Review of a minibinder against a Flavobacterium GreA/GreB domain protein

The target was the transcription elongation factor GreA/GreB C-terminal domain-containing protein from Flavobacterium.

Target sequence: MNPIPTLTLNDYTILRDLIKNNTDARIAKEVNQLSSELNRAIIDKTDKPIAETIVQINSNVEVEDIKTGQKLKIKIVLPRESNVKEGKISVFAPLSVALIGFSKNDEVVWEMPAGVKNIKIVEVTN

Starting binder sequence: NEELERLEEEIIEQFENGASIDEILEFIRRQGRRYGFSEELIQRIQALVLIFRFQNPGPYRGENRRRMRRDFRRGFREQFIDQ

Here is the predicted structure of the unmutated complex.
């Protein structure tokens, strides 16, 4: 079971607008997963930025597969800014949905057709 | 979706041939454009492959090869073919 995600009000609003405006049925599963995470999220409305370790829109994130030690660096971006060859992965991608709102050093569980994977967030740069 | 099934197998061959992730992502772009796929579909396939390679590193020999083939096909078909 994953921890409770924490989002800035700004990110929450942007993500809700993206979900509301999505017309692509092919990603409905990912959109629904993101909506479910937003429903349970804590919204940080403080005057201060969320700690620099929280994964947000435009975060550069390094993750590690706990089992294999393999690492991956990505930047989480809005869908129209996606460029996988540059490491820019849409907020609707399953990995992005699994990471949004979590912090450096968190371990998250991610379900795949081949099974459940545990990944660790090793670095977040905002 | 005969072109999607063809691309699925071509990607598996790239994994088995030891292609780097950068080579496979470029291969997907070229083949996707050749098959007339939208840029959005190409990006979605590339994202699946990037993430799959991260979770399922090589080399793909023996049991690891069989597992890679089975798991990639399942994921690819669920996301792009069995809609």
């Amino acid at each position: 079971m994953n921890p409770i995600p924490t989002l800035t009000l700004n990110d929450y609003t942007i993500l809700r607008d993206l979900i509301k405006n999505n017309t692509d049925a092919r990603i409905a599963k990912e959109v629904n997963q993101l909506s479910s995470e937003l429903n349970r999220a804590i919204i940080d409305k403080t005057d201060k930025p969320i700690a620099e370790t929280i994964v947000q829109i435009n975060s550069n994130v390094e993750v590690e597969d706990i089992k294999t030690g393999q690492k991956l660096k990505i930047k989480i971006v809005l869908p129209r800014e996606s460029n996988v060859k540059e490491g820019k992965i849409s907020v609707f991608a399953p990995l992005s949905v699994a990471l949004i709102g979590f912090s450096k050093n968190d371990e998250v569980v991610w379900e795949m057709p081949a099974g459940v994977k545990n990944i660790k967030i090793v670095e977040v740069t905002n | 979706n005969e072109e999607l099934e063809r691309l699925e197998e071509e990607i598996i061959e790239q994994f088995e041939n030891g292609a780097s992730i950068d080579e496979i992502l470029e291969f997907i772009r070229r083949q996707g454009r050749r098959y007339g796929f939208s840029e959005e579909l190409i990006q979605r396939i590339q994202a699946l492959v990037l993430i799959f390679r991260f979770q399922n590193p090589g080399p793909y020999r023996g049991e690891n090869r069989r597992r890679m083939r089975r798991d990639f096909r399942r994921g690819f078909r669920e996301q792009f073919i069995d809609q």

All structures and outcomes were computed, and none was measured by experiment.

The first candidate carried F54L. In the binder's third helix, Phe54 lay against target residues Val63, Glu64, Asp65, Gln70, Lys71, Leu72 and Ile119. The F54L form was predicted to grip the target far less tightly than the starting design, which remained the running best. The variant could not be placed reliably on the target. Leucine is hydrophobic too, but probably could not cover this surface, formed mostly of strands, as a broad, flat ring did.

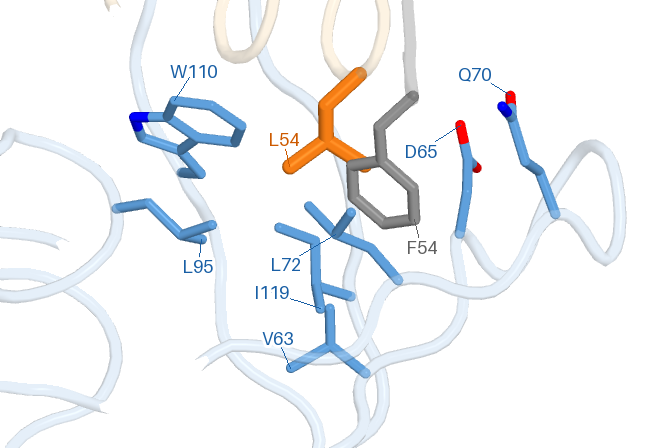
F54L near target Val63, Asp65, Leu72 and Trp110, with the old side chain gray, the new one orange and target residues blue. These views use one predicted model apiece and draw its polar contacts as dashes; the description keeps to bonds found in a majority of the models.

The next candidate combined Q43M, R44H and F54L. Binder Gln43 had hydrogen-bonded to target Ser82 and the Val84 backbone, while binder Arg44 rested on target Ile27, near Arg26. This variant was expected to bind far less tightly than the running best. Its binding geometry was uncertain. Losing Phe54 could have been enough, so little was learned about the other two changes.

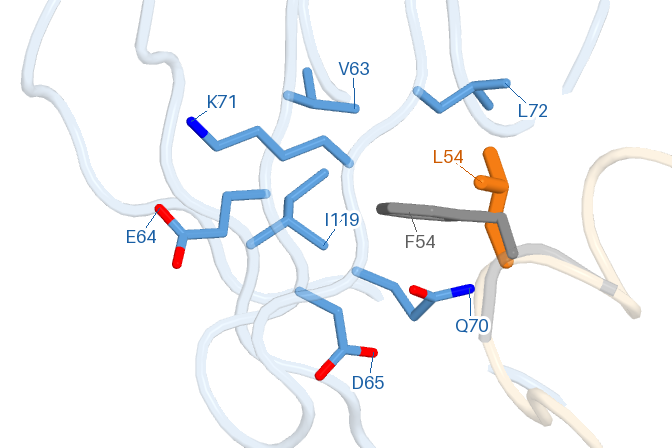
F54L, with the variant laid onto the earlier design's pose, near target Val63, Gln70 and Leu72.

R74E reversed a charge in the binder's fourth helix, where Arg74 lay against target Pro113 and hydrogen-bonded to its backbone. Predicted affinity was lower than that of the running best. Glu74 only grazed the proline, although binder Glu78 gained contact with it. The likely reason was that glutamate is shorter than arginine and cannot donate a hydrogen bond to a backbone carbonyl.

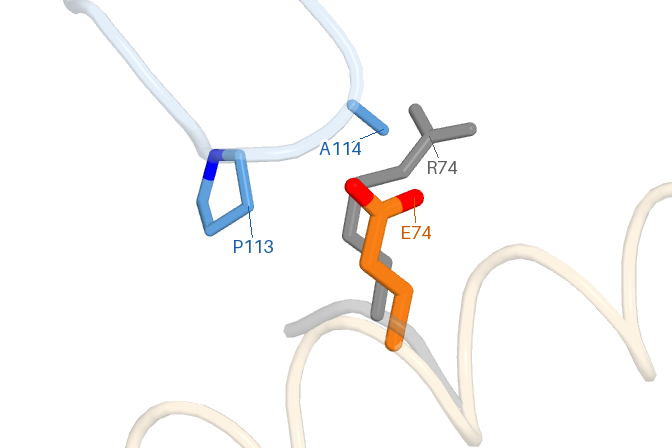
R74E beside target Pro113 and Ala114.

R44E replaced the third-helix arginine that touched target Ile27 and sat near the positive charge of target Arg26. Introduced into the binder, it compromised the computed affinity. Glu44 formed a salt bridge with Arg26, but lost Ile27 and came close to the target's negative Asp24. On this patch of mixed charge, the reversal apparently traded one repulsion for another while giving up a nonpolar contact.

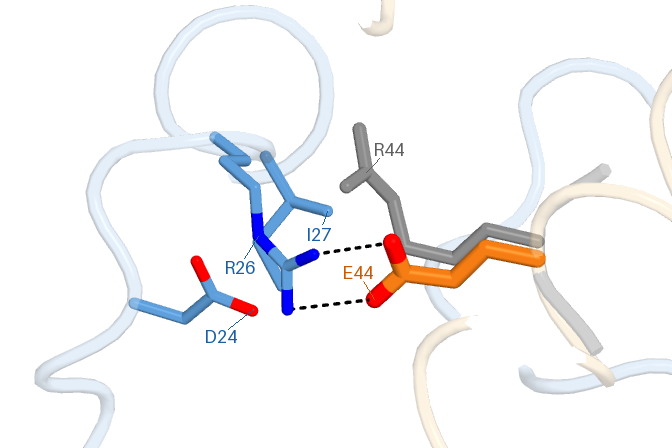
R44E among target Asp24, Arg26 and Ile27.

E26F, N56H and E78R were tried together. Binder Glu26, in the second helix, and Glu78, in the fourth, formed salt bridges with target Lys85 and Lys29 respectively, while the binder's loop residue Asn56 had no consistent partner. The model estimated that the trio greatly diminished binding. No dependable arrangement emerged. Removing both salt bridges was a plausible cause, though no change was tested separately.

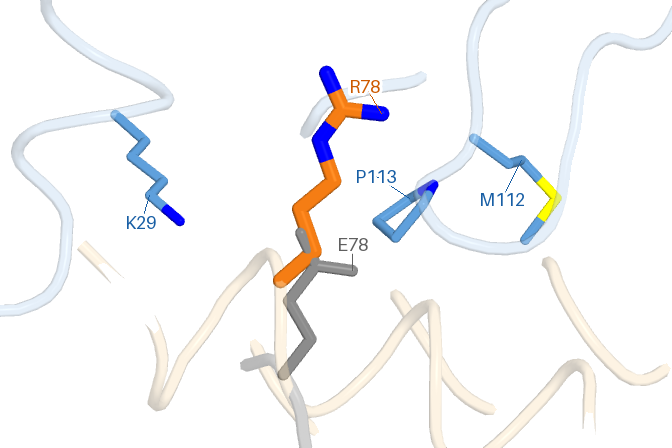
E78R near target Lys29, Met112 and Pro113.

F54Q put a polar amide in place of the binder ring that covered target Val63, Leu72 and their neighbours. The F54Q form was predicted to hold the target far less tightly than the running best. Its contacts could not be assigned with confidence, but a flexible, water-loving side chain presumably made a poor substitute on that patch.

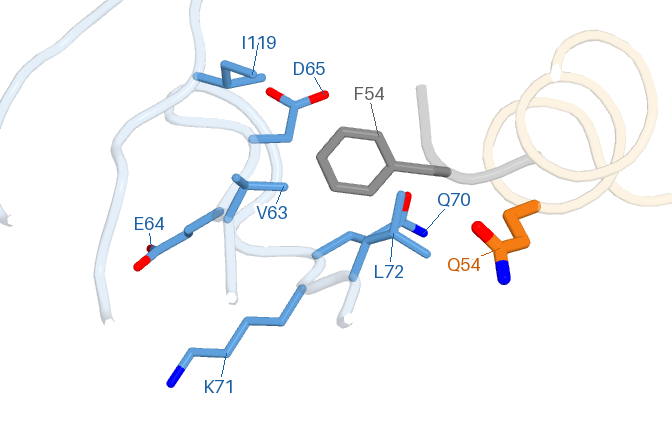
F54Q near target Val63, Asp65, Leu72 and Ile119.

Another candidate joined L41V, L50A and P57Y. In the binder's third helix, Leu41 made no lasting target contact and Leu50 touched target Leu72 and Val84. Pro57, in the following loop, met target Thr68 and Gln70. The variant was expected to bind much more weakly than the running best. It had no well-defined placement. Alanine may have left a hydrophobic gap and tyrosine may have disturbed the loop, but the effects could not be separated.

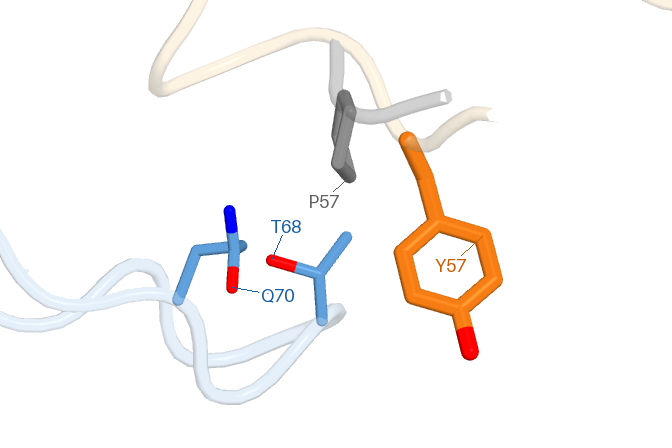
P57Y, with the variant laid onto the earlier design's pose, beside target Thr68 and Gln70.

Q55H altered the end of the binder's third helix, where Gln55 touched target Trp110, Met112 and Lys117. Modelled affinity was higher, and this candidate became the running best. His55 kept those contacts, met target Asp65, and hydrogen-bonded to both Asp65 and Trp110, while binder Pro57 lost touch with target Thr68. The rigid imidazole ring, able to donate and accept hydrogen bonds, probably suited a site between a carboxylate and an indole.

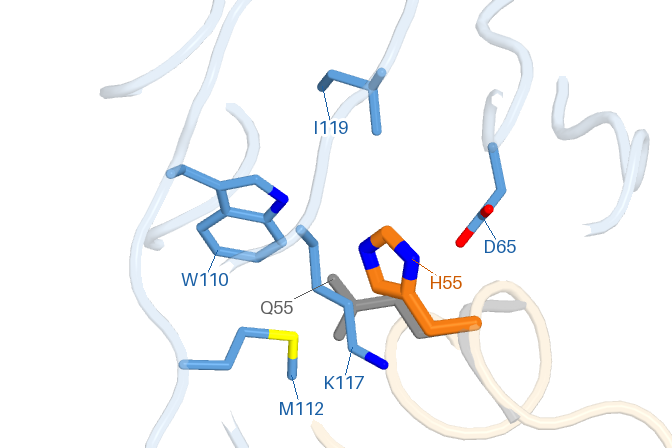
Q55H among target Asp65, Trp110, Met112 and Lys117.

With His55 carried forward, F54L was tried again, on a ring that still lay across target Val63 to Asp65, Gln70 to Leu72, and Ile119. The change severely compromised predicted affinity. No trustworthy complex resulted, which suggested that the neighbouring histidine could not make up for the missing phenyl ring.

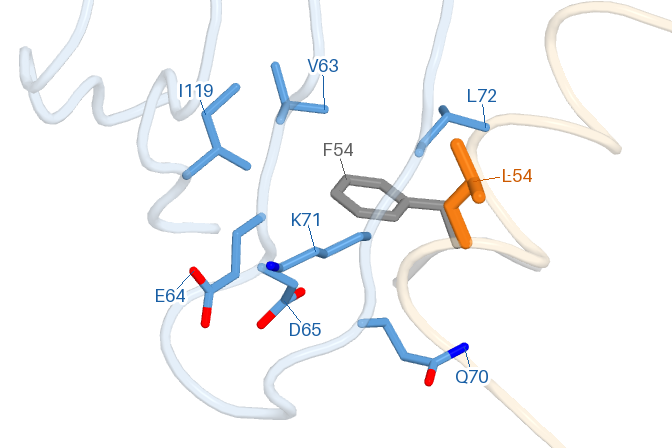
F54L, with the variant laid onto the earlier design's pose, near target Asp65, Leu72 and Ile119.

E40Q, F54L and R74E followed as a set. In the running best, binder Glu40 sat near the like charge of target Asp24, Phe54 occupied its usual patch, and Arg74 touched target Pro113. The model estimated that binding fell sharply. The binder's position was unresolved. Any relief of repulsion at position 40 was probably outweighed by two changes that had each been unfavourable alone.

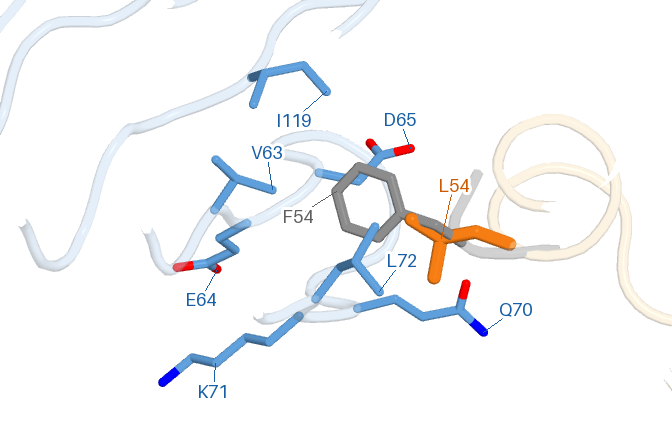
F54L near target Val63, Glu64, Lys71 and Leu72.

F54Y added a hydroxyl to the binder ring lying against target Val63, Leu72 and Ile119. The F54Y form was predicted to grip far less tightly than the running best. No reliable contacts were available to explain this. Aromatic character alone seemed insufficient, perhaps because the site had little room for a polar group at the ring's tip.

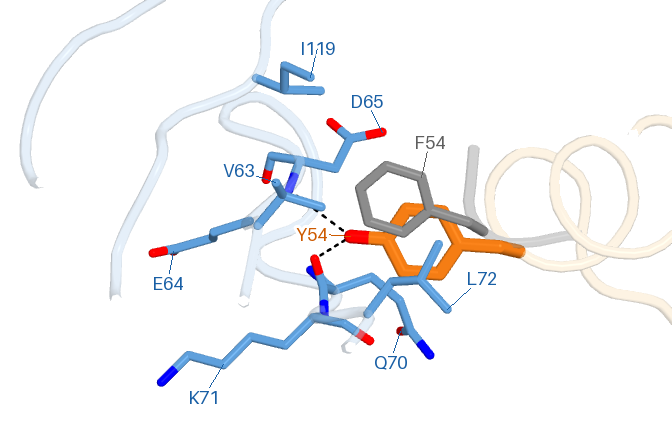
F54Y near target Val63, Asp65, Leu72 and Ile119.

R29E, E40Q and Q46M came next. Binder Arg29, in the second helix, had no persistent contact in the running best, though it had been near target Lys85 in the starting design. In the third helix, Glu40 lay near target Asp24 and Gln46 touched target Val84. The variant was expected to bind more tightly and became the running best, with all three changes carried forward alongside His55.

Binder Glu29 now lay against target Lys85 and formed a salt bridge with it, Met46 reached both Val84 and Lys85, and Gln40 no longer set a negative charge beside Asp24. Binder Pro57 regained target Thr68, while binder Gln43 lost its hydrogen bond to target Ser82. Better charge matching and added nonpolar contact probably both helped, but no single change could be credited.

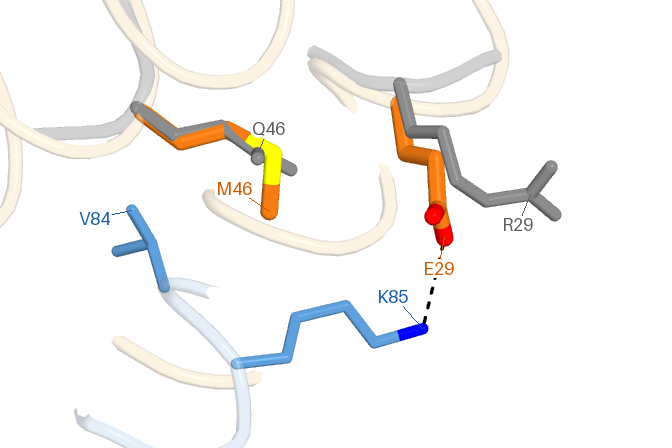
Q46M and R29E beside target Val84 and Lys85.

F54L was then made in this new background, where binder Phe54 touched target Val63 to Asp65 and Gln70 to Leu72. Computed affinity was lower than that of the running best. Leu54 lost Val63 and Glu64 but gained a backbone hydrogen bond to target Thr68. Binder His55 left target Trp110 and Met112 and leaned on Asp65 and Lys67. The penalty was milder than before, possibly because the revised contacts elsewhere held the binder in place.

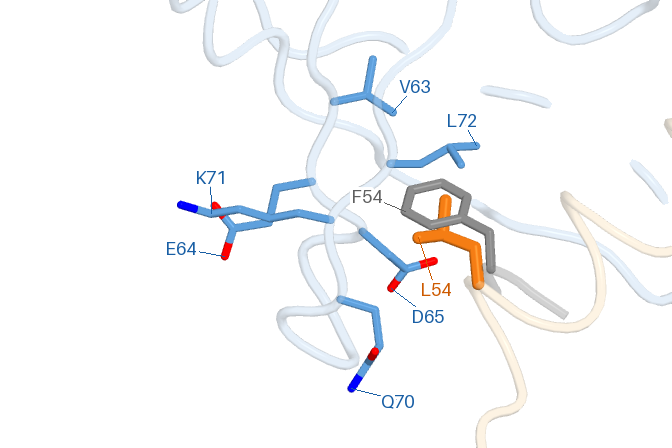
F54L near target Val63, Glu64, Asp65 and Leu72.

L48Q, F54L and R74E were combined next. Binder Leu48 had no regular target partner, Phe54 covered the strand patch, and Arg74 hydrogen-bonded to the backbone of target Pro113. Together the changes compromised predicted affinity. Leu54 again lost target Val63 and Glu64, Glu74 scarcely reached Pro113, and binder His55 lost its hydrogen bond to target Trp110. A new salt bridge from binder Arg44 to target Glu30 apparently did not repay those losses.

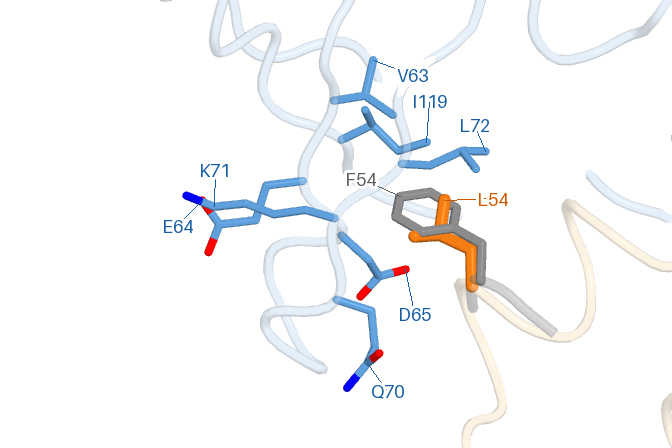
F54L near target Val63, Gln70, Leu72 and Ile119.

Another candidate carried F54H, H55D and Q79N. Next to Phe54 on its patch, binder His55 hydrogen-bonded to target Asp65 and Trp110, and in the fourth helix Gln79 hydrogen-bonded to target Glu30. The model estimated that the set greatly diminished binding. The complex was too uncertain to interpret. A smaller, polar ring at position 54 and a negative charge facing Asp65 were both plausible liabilities.

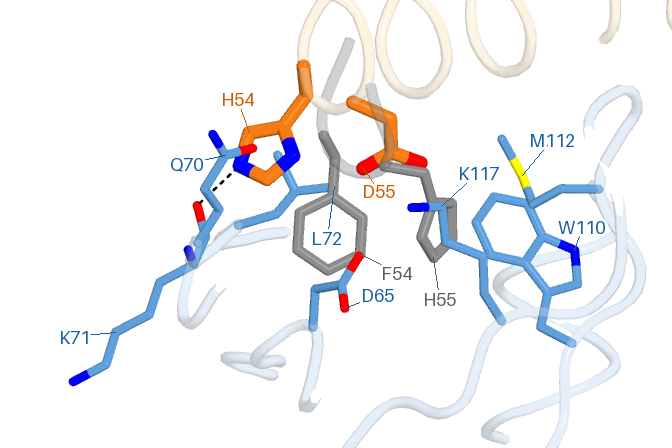
F54H and H55D near target Asp65, Leu72, Trp110 and Lys117.

F54Y was also revisited, replacing the binder phenylalanine that spanned target Val63 to Asp65 and Gln70 to Leu72. This form was predicted to hold the target far less tightly than the running best. Tyr54 hydrogen-bonded to the Asp65 backbone but no longer lay against Glu64 or Asp65. Binder His55 lost its bond to target Trp110, and binder Pro57 lost target Thr68. Accommodating the hydroxyl seemed to cost more than the new bond returned.

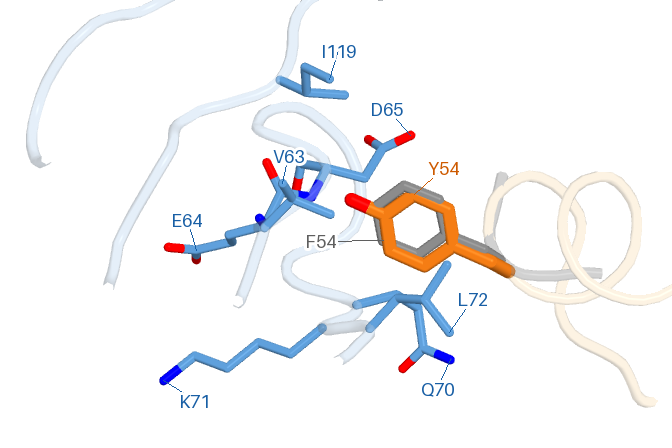
F54Y near target Val63, Glu64, Asp65 and Gln70.

I51T put a smaller, more polar residue in the binder's third helix, where Ile51 touched target Leu95 and Trp110. The variant was expected to bind about as well as the running best, and the change was not kept. Thr51 retained Trp110 but lost Leu95, and binder His55 lost its hydrogen bond to Trp110. The contacts did not explain why these losses cost so little.

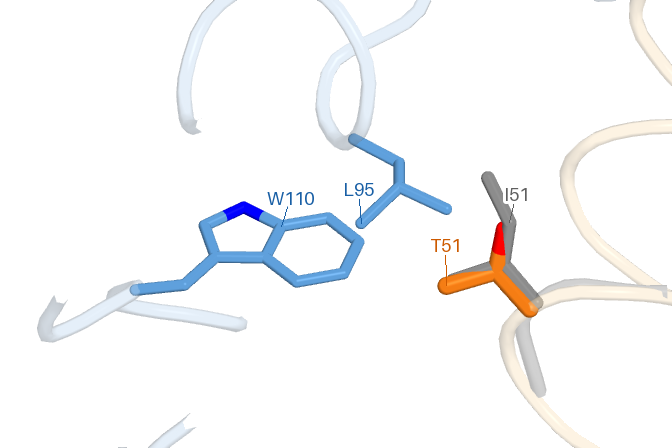
I51T beside target Leu95 and Trp110.

Q43E, P57A and E78R altered separate parts of the interface. Binder Gln43 touched target Ser82 and hydrogen-bonded to the backbone of Asn83 and Val84, Pro57 met target Thr68 and Gln70, and Glu78 paired with target Lys29. Modelled affinity was far lower than that of the running best. Of the backbone bonds, Glu43 kept only the one to Val84. Ala57 just brushed Gln70, and Arg78 lost the salt bridge. Binder Leu50 also lost target Leu72, and binder His55 its bond to target Asp65, so the decline probably reflected several losses together.

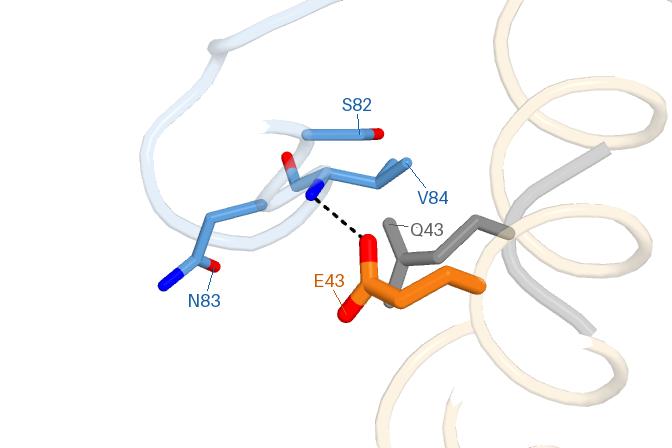
Q43E beside target Ser82, Asn83 and Val84.

A47F, I51M and H55M ran along one face of the binder's third helix. Ala47 had hardly reached target Val84, Ile51 touched target Leu95 and Trp110, and His55 hydrogen-bonded to target Asp65 and Trp110. Introduced together, the changes compromised predicted affinity. Phe47 found new contacts with target Ile89, Ala93 and Pro94, and both methionines kept their predecessors' packing partners, but the histidine's hydrogen bonds were gone. Binder Leu25, Gln43 and Arg44 lost contact with target Val84, Ser82 and Ile27 respectively. The added bulk may have shifted the binder, compounding the loss of those bonds.

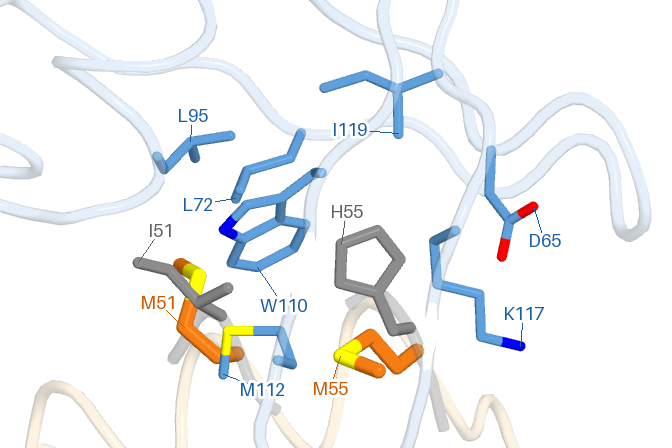
H55M and I51M near target Asp65, Leu95, Trp110 and Met112.

The best design overall carried R29E, E40Q, Q46M and Q55H. It was predicted to bind far more tightly than the starting design, and its interface was modelled with confidence.

Final binder sequence: NEELERLEEEIIEQFENGASIDEILEFIERQGRRYGFSEQLIQRIMALVLIFRFHNPGPYRGENRRRMRRDFRRGFREQFIDQ

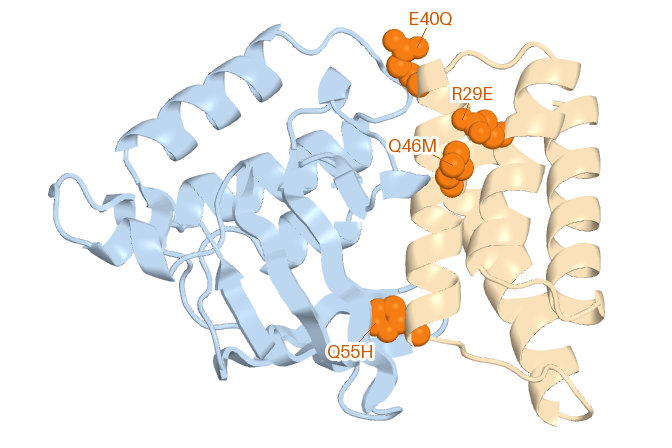
The whole final complex, with the target pale blue, the binder pale orange and side chains that differ from the start as orange spheres.

Above all, the predictions favoured phenylalanine at binder position 54, against the target surface around Val63 and Leu72. Leucine, glutamine and tyrosine each weakened predicted binding on their own. Next to it, histidine was favoured over glutamine at position 55, within hydrogen-bonding reach of target Asp65 and Trp110, although the Trp110 bond was once lost at no evident cost. Arginine was preferred to glutamate at binder position 74, by the backbone of target Pro113, and at position 44, by target Ile27. Position 51 accepted threonine about as well as isoleucine.

Other preferences rested on grouped changes and were less certain. The predictions favoured acidic binder residues at 26 and 29 facing target Lys85 and at 78 facing target Lys29, with a neutral residue at 40 near target Asp24. Around target Val84 they favoured hydrophobic side chains at binder positions 46 and 50 and glutamine at 43, and in the binder's loop they favoured proline at 57. They argued against replacing Phe54, reversing a charge for one salt bridge without regard to its other neighbours, and adding hydrophobic bulk at the expense of existing hydrogen bonds.